A nanobody against acyl-CoA-binding protein

The starting design is a nanobody that rests against a loop and neighbouring helices of its target, acyl-CoA-binding protein. All structures and binding effects described here are computed predictions, and none comes from an experiment.

Target: MSNLQAQFEQAQADVKQLTQRPTNDELLSLYALFKQATEGDVHGKRPGLFDLKGGAKYAAWEELKGMSQEDAQTQYVDKVSQLSQVYA

Starting nanobody: EVQLVESGGGLVQPGGSLTLSCAASGFTARKYIDAWYRQAPGKKRELVAAIDSDDTIGYMDSVKGRFTISRDNAKNSVYLQMNSLRAEDTAVYYCARFDILSPDNISWGQGTLVTVSS

Computed backbone of the complex, before any changes:
């Protein structure tokens, strides 16, 4: 297991230990980075227009198109670290 | 800042038609949704029809085939053509515009009353 992969898995655990719920924008960013890190570029059917939250998730992931999975892992780790300092 | 002005509401008999208009200004997001919501007395505001910045359109099930949403980009306006109106369509109709990335942060108009009554 690479050092980055271990950090990425630790960050997933750490996000569950936050003392306050992050904002919707912060949660959306984490979702998009997680999908880019684990599945790469956006794929699958775009949610229907009445699924507003699903649409936001798809759009946020889509904005990361072209980002490498390693870069997404790094940004996810950094984001969780920042949130842990704010919500410790 | 976004401003939205609805017009076109009124009293109409069952089976009748109305066209709602919404003039928008001040909005600059690249990916957005224009929508019509409605709120009947004692009920929650509900999404009726939507059109996104890529012209994808959706409708609630009970209005499909009766209502048509459209947009005129030159006039920055959104329309709702309502045909075959029913008593249950009676509500205040609201135009809304929002960033697809922020669906909880909706810019609302003041609303226009549609009454469907004999």
């Amino acid at each position: 297991m690479s050092n980055l992969q271990a950090q990425f898995e630790q960050a997933q655990a750490d996000v569950k230990q936050l003392t306050q719920r992050p904002t919707n924008d912060e949660l959306l960013s984490l979702y998009a980075l997680f999908k880019q890190a684990t599945e790469g570029d956006v794929h699958g059917k775009r949610p229907g227009l009445f699924d507003l939250k699903g649409g936001a998730k798809y759009a946020a992931w889509e904005e990361l198109k072209g980002m490498s999975q390693e870069d997404a892992q790094t940004q996810y780790v950094d984001k969780v670290s920042q949130l842990s300092q704010v919500y410790a | 800042e976004v401003q939205l002005v609805e017009s076109g509401g009124g009293l109409v008999q069952p089976g009748g038609s109305l066209t709602l208009s919404c003039a928008a200004s001040g909005f600059t997001a690249r990916k957005y949704i224009d929508a019509w919501y409605r709120q009947a007395p004692g009920k929650k505001r509900e999404l009726v029809a939507a059109i996104d910045s890529d012209d994808t359109i959706g409708y609630m099930d009970s209005v499909k085939g009766r209502f048509t949403i459209s947009r005129d980009n030159a006039k920055n306006s959104v329309y709702l053509q309502m045909n075959s109106l029913r008593a249950e369509d009676t509500a205040v109709y609201y135009c809304a515009r929002f960033d697809i990335l922020s669906p909880d942060n909706i810019s609302w108009g003041q609303g226009t009353l549609v009454t469907v009554s004999s």

Residues are numbered sequentially along each chain, without an antibody scheme. In the target's loop, Leu49 meets binder Ile33 of CDR1 and Ala50 and Asp52 of CDR2, while Phe50 meets binder framework residues Leu47 and Met60. The binder's CDR3 covers the helices at target Asn24, Leu52, Ala56, Ala59 and Ala60. Each mutant is made from the best design so far, and all substitutions are in the binder.

Binder Asp52 lies against target Leu49. Does Asp52Thr strengthen or weaken the complex? It is predicted to weaken it. Threonine still meets Leu49, so the contacts do not explain the loss.

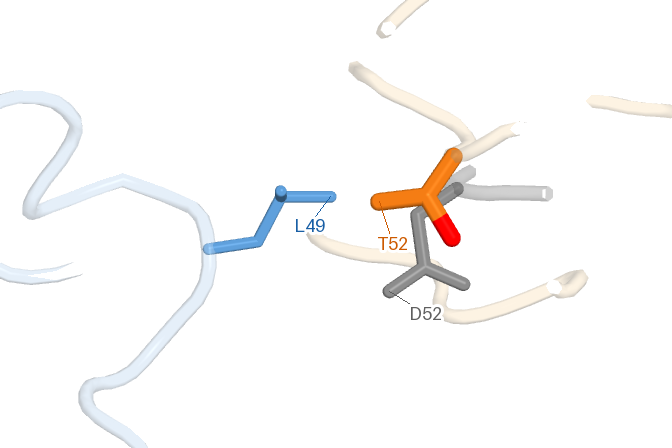
Asp52Thr beside target Leu49, with the old side chain gray, the new one orange and the target blue. Each close-up shows one of several predicted models, with close polar atoms joined by dashes; only those that persist from model to model count as bonds in the text.

Binder Leu101, in CDR3, covers target Ala59 and Ala60. Would the Leu101Thr mutant bind better or worse? Far worse, in the prediction. The nanobody no longer has a reliable placement. Small alanines leave room on a helix surface that leucine can fill, and the shorter, more polar threonine probably cannot.

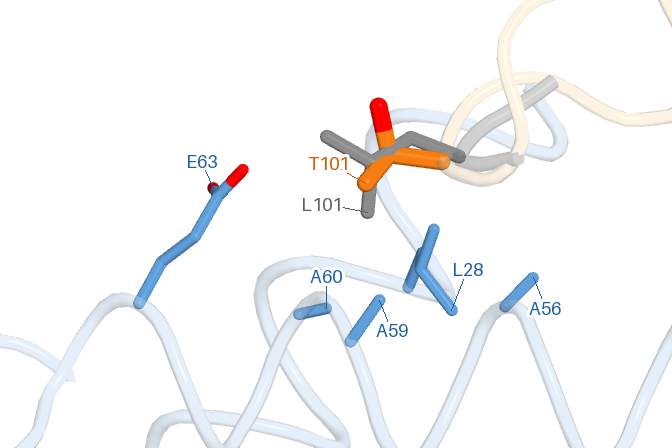
Leu101Thr with target Leu28, Ala56, Ala59, Ala60 and Glu63.

Binder Asp104, in CDR3, hydrogen-bonds to target Asn24. How does the Asp104Asn mutant compare with the best design so far? It is expected to bind more weakly. Asparagine stays against Asn24 but loses the hydrogen bond, suggesting that the charged carboxylate is the better acceptor for this amide.

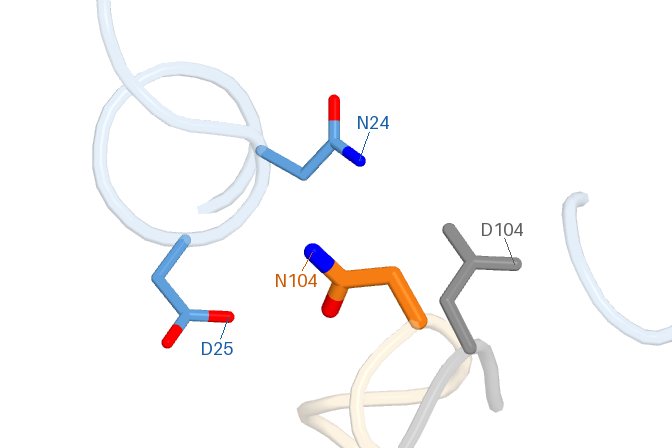
Asp104Asn with target Asn24 and Asp25.

Binder Ser102, in CDR3, only grazes target Asp25. Would the nanobody bind better or worse after Ser102Gly? Much worse, the model predicts. No dependable arrangement of the complex emerges. Glycine frees the backbone and may loosen the loop that presents binder Leu101 and Pro103.

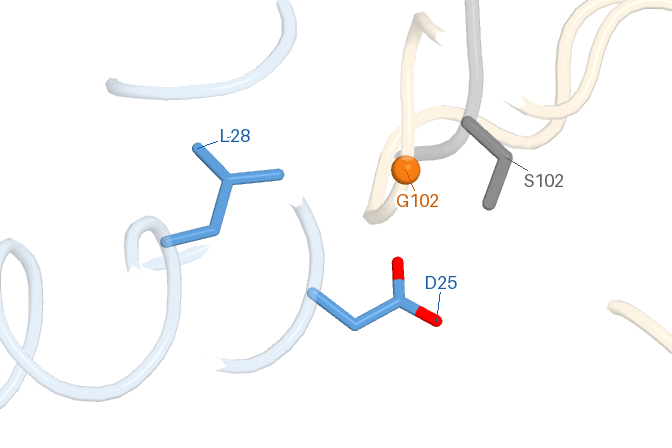
Ser102Gly with target Asp25 and Leu28.

Binder Tyr59, in CDR2, makes slight contact with target Phe50. Does Tyr59Asp leave binding unchanged? No, predicted binding falls sharply. The nanobody's position becomes uncertain. So slight a contact hardly explains this, but replacing a bulky side chain with a small charged one may disturb the binder's own packing.

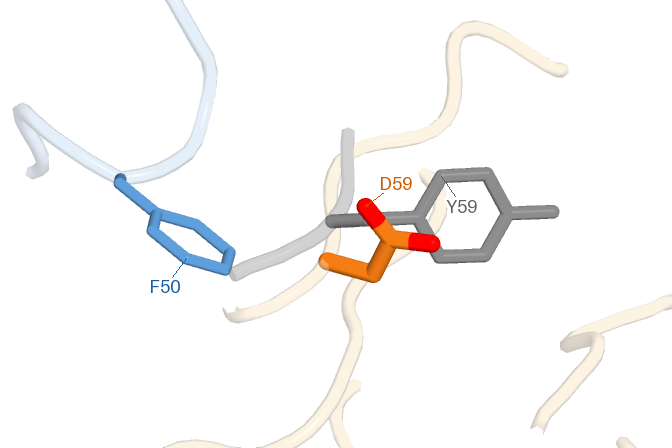
Tyr59Asp with target Phe50.

Binder Gly58, in CDR2, brushes target Leu49 and Phe50. How would Gly58Asp change engagement with the target? It strengthens the modelled engagement and is carried forward. Asp58 rests against both residues, and binder Thr56 gains contact with Leu49. Since these partners are nonpolar, the benefit probably comes from filling space or steadying the backbone more than from charge.

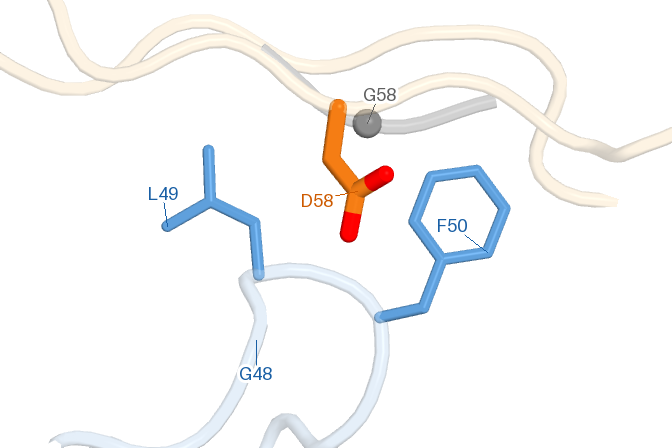
Gly58Asp with target Gly48, Leu49 and Phe50.

With Asp58 beside it, binder Tyr59 still just reaches target Phe50. Does Tyr59Leu strengthen or weaken the complex? Neither, by prediction, so tyrosine stays. Leucine makes similarly faint contact. Taken with the aspartate result, this suggests that the position needs hydrophobic bulk but can do without a ring.

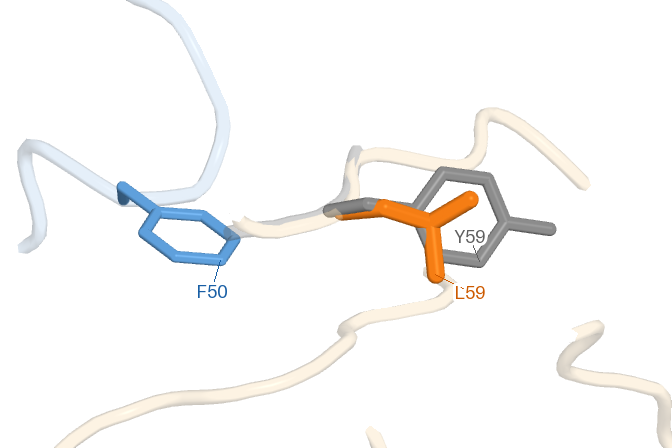
Tyr59Leu with target Phe50.

Binder Phe98, in CDR3, leans on target Leu52. Would the Phe98Met mutant bind better or worse? The computed binding is about the same, and the substitution is not kept. Methionine holds the Leu52 contact, although binder Ile100 loses contact with target Ala59, and binder Leu101 with target Leu28. Another sizeable nonpolar side chain can apparently stand in here.

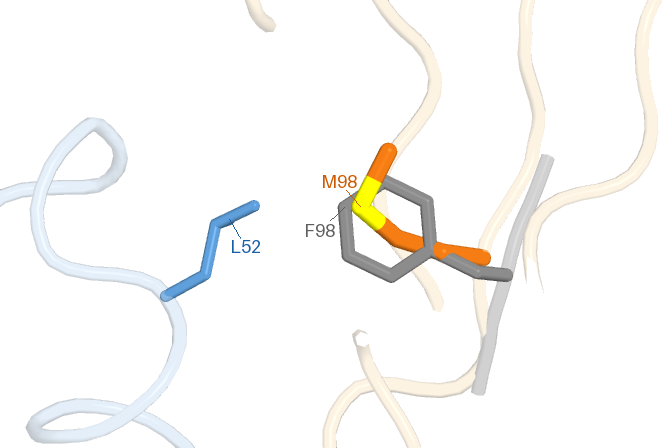
Phe98Met with target Leu52.

In the best design so far, binder Leu101 spans target Leu28, Ala59 and Ala60. How does the Leu101Ala mutant compare? It is predicted to bind far more weakly. Alanine only skims target Leu28 and Ala56. As with threonine, lost reach is the likely cause, so being nonpolar seems insufficient.

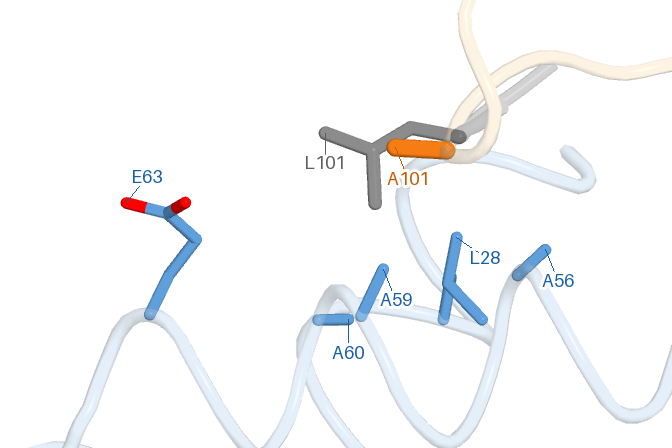
Leu101Ala with target Leu28, Ala56, Ala59, Ala60 and Glu63.

Binder Pro103, in CDR3, sits against target Leu52 and Ala56. Would binding be better or worse after Pro103Asn? Worse, according to the model. Asparagine touches Leu52 and hydrogen-bonds to its backbone, but gives up Ala56. Binder Thr56 and Ile100 also lose their respective contacts with target Leu49 and Ala59. The new bond apparently cannot replace proline's shape and rigidity.

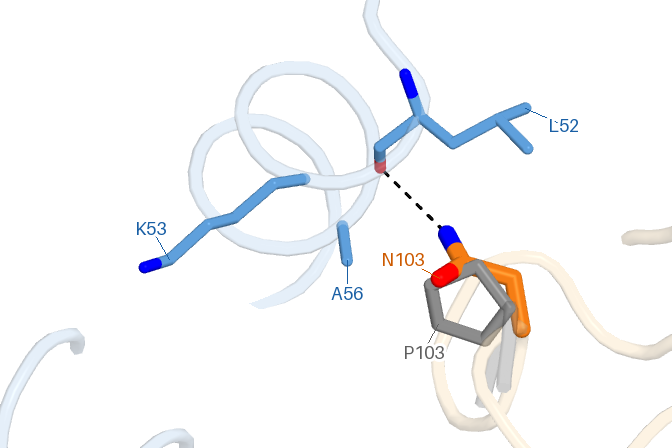
Pro103Asn with target Leu52, Lys53 and Ala56.

Binder Ala50 nestles against target Leu49. Does Ala50Trp leave binding unchanged? No, expected binding drops steeply. The model finds no convincing way to seat the nanobody. Tryptophan probably takes up the space that Leu49 occupies beside the small alanine.

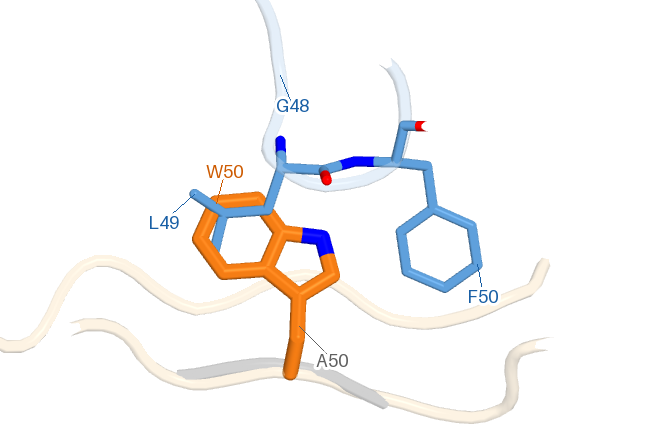
Ala50Trp, laid onto the earlier design's pose, with target Gly48, Leu49 and Phe50.

Binder Ile33 now lies in light contact with target Leu49 and Leu52. How would Ile33Arg change engagement? It greatly weakens the predicted engagement. The complex has no well-defined arrangement, plausibly because a long, charged side chain is hard to accommodate beside these leucines.

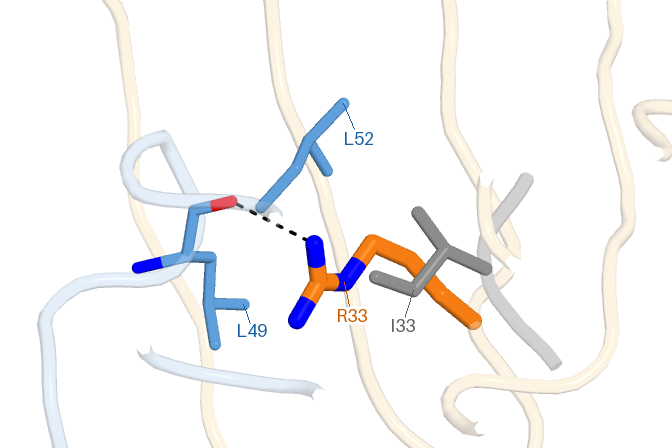
Ile33Arg with target Leu49 and Leu52.

Binder Asn105, in CDR3, has no lasting contact with the target. Does Asn105Arg strengthen or weaken the complex? It strengthens the modelled complex and is kept alongside Gly58Asp. Arginine forms a salt bridge with target Asp25. Its length and positive charge likely recruit an acidic partner that asparagine left unused.

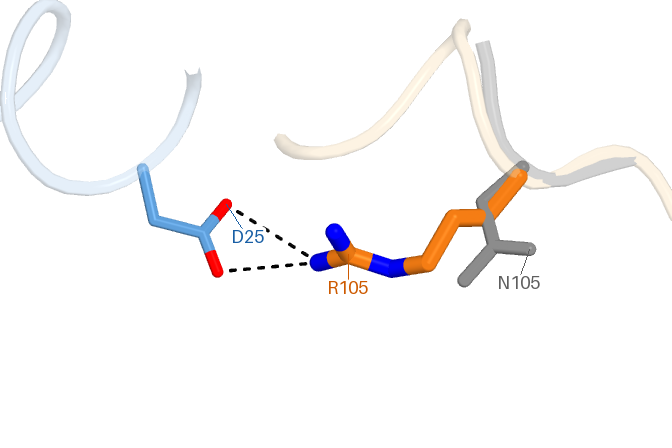
Asn105Arg with target Asp25.

Binder Phe98 still rests on target Leu52. Would the Phe98Trp mutant bind better or worse than the best design so far? Better, in the prediction, and the substitution is carried forward. Tryptophan meets the same Leu52. With no new partner to explain the gain, its broader ring may simply cover the leucine more fully than phenylalanine or methionine does.

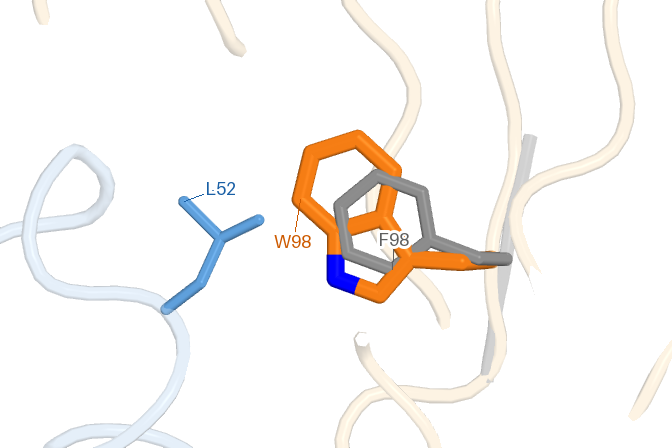
Phe98Trp with target Leu52.

Binder Tyr32, in CDR1, does not consistently touch the target. How does the Tyr32Gln mutant compare? It is expected to bind about as well, so tyrosine remains. Glutamine also finds no steady partner, which may explain the tolerance. Binder Asp58 gains a hydrogen bond to the backbone of target Leu49, without evident benefit.

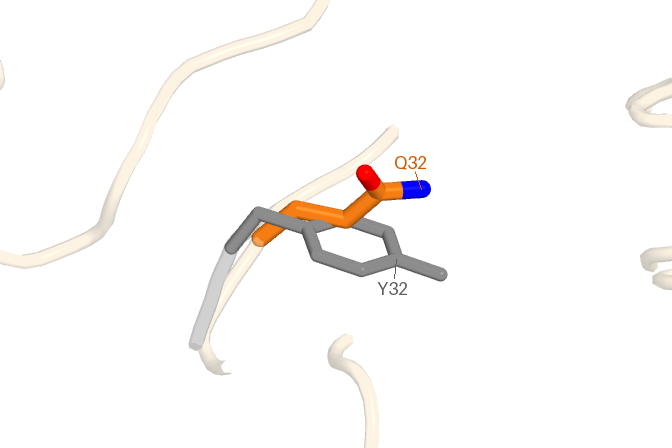
Tyr32Gln, with no target residue close enough to be drawn.

Binder Pro103 continues to touch target Leu52 and Ala56. Would the nanobody bind better or worse after Pro103Val? Worse, as computed, so proline stays. Valine keeps Leu52 but loses Ala56, as asparagine did. Since polar and nonpolar replacements both fall short, proline's ring probably matters for fit and loop shape.

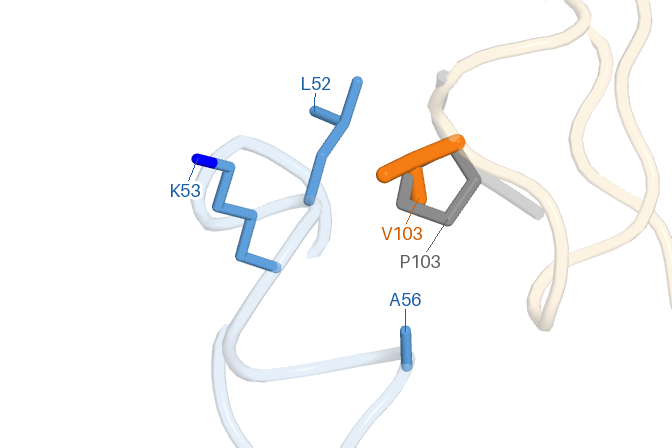
Pro103Val with target Leu52, Lys53 and Ala56.

The best design overall is Gly58Asp/Phe98Trp/Asn105Arg. It is predicted to bind far better than the starting nanobody, and its interface is modelled with confidence.

Final nanobody: EVQLVESGGGLVQPGGSLTLSCAASGFTARKYIDAWYRQAPGKKRELVAAIDSDDTIDYMDSVKGRFTISRDNAKNSVYLQMNSLRAEDTAVYYCARWDILSPDRISWGQGTLVTVSS

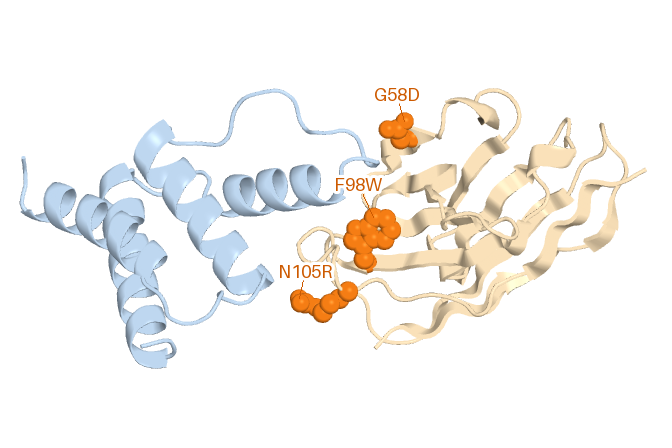
The final complex, with the target pale blue, the binder pale orange and the Gly58Asp/Phe98Trp/Asn105Arg side chains as orange spheres.

The predictions favor a binder that fits closely around the target's hydrophobic residues. At target Leu49 and Phe50, that means a small Ala50, nonpolar Leu47 and Met60, and aspartates at binder positions 52 and 58. Along the helices, it means a broad aromatic at binder position 98 over target Leu52, and Pro103 against target Leu52 and Ala56. Binder Ile100 and Leu101 supply the aliphatic bulk that covers target Leu28, Gly55, Ala59 and Ala60. Polar pairings complete the interface, with binder Asp104 hydrogen-bonded to target Asn24 and binder Arg105 matched to target Asp25.

In the binder, the predictions disfavor great bulk at position 50, arginine at 33, aspartate at 59, a shorter side chain at 101, and giving up Asp52 or Asp104. They also argue against loosening CDR3 at Ser102 or Pro103, since even a residue with little target contact may hold its neighbours in place.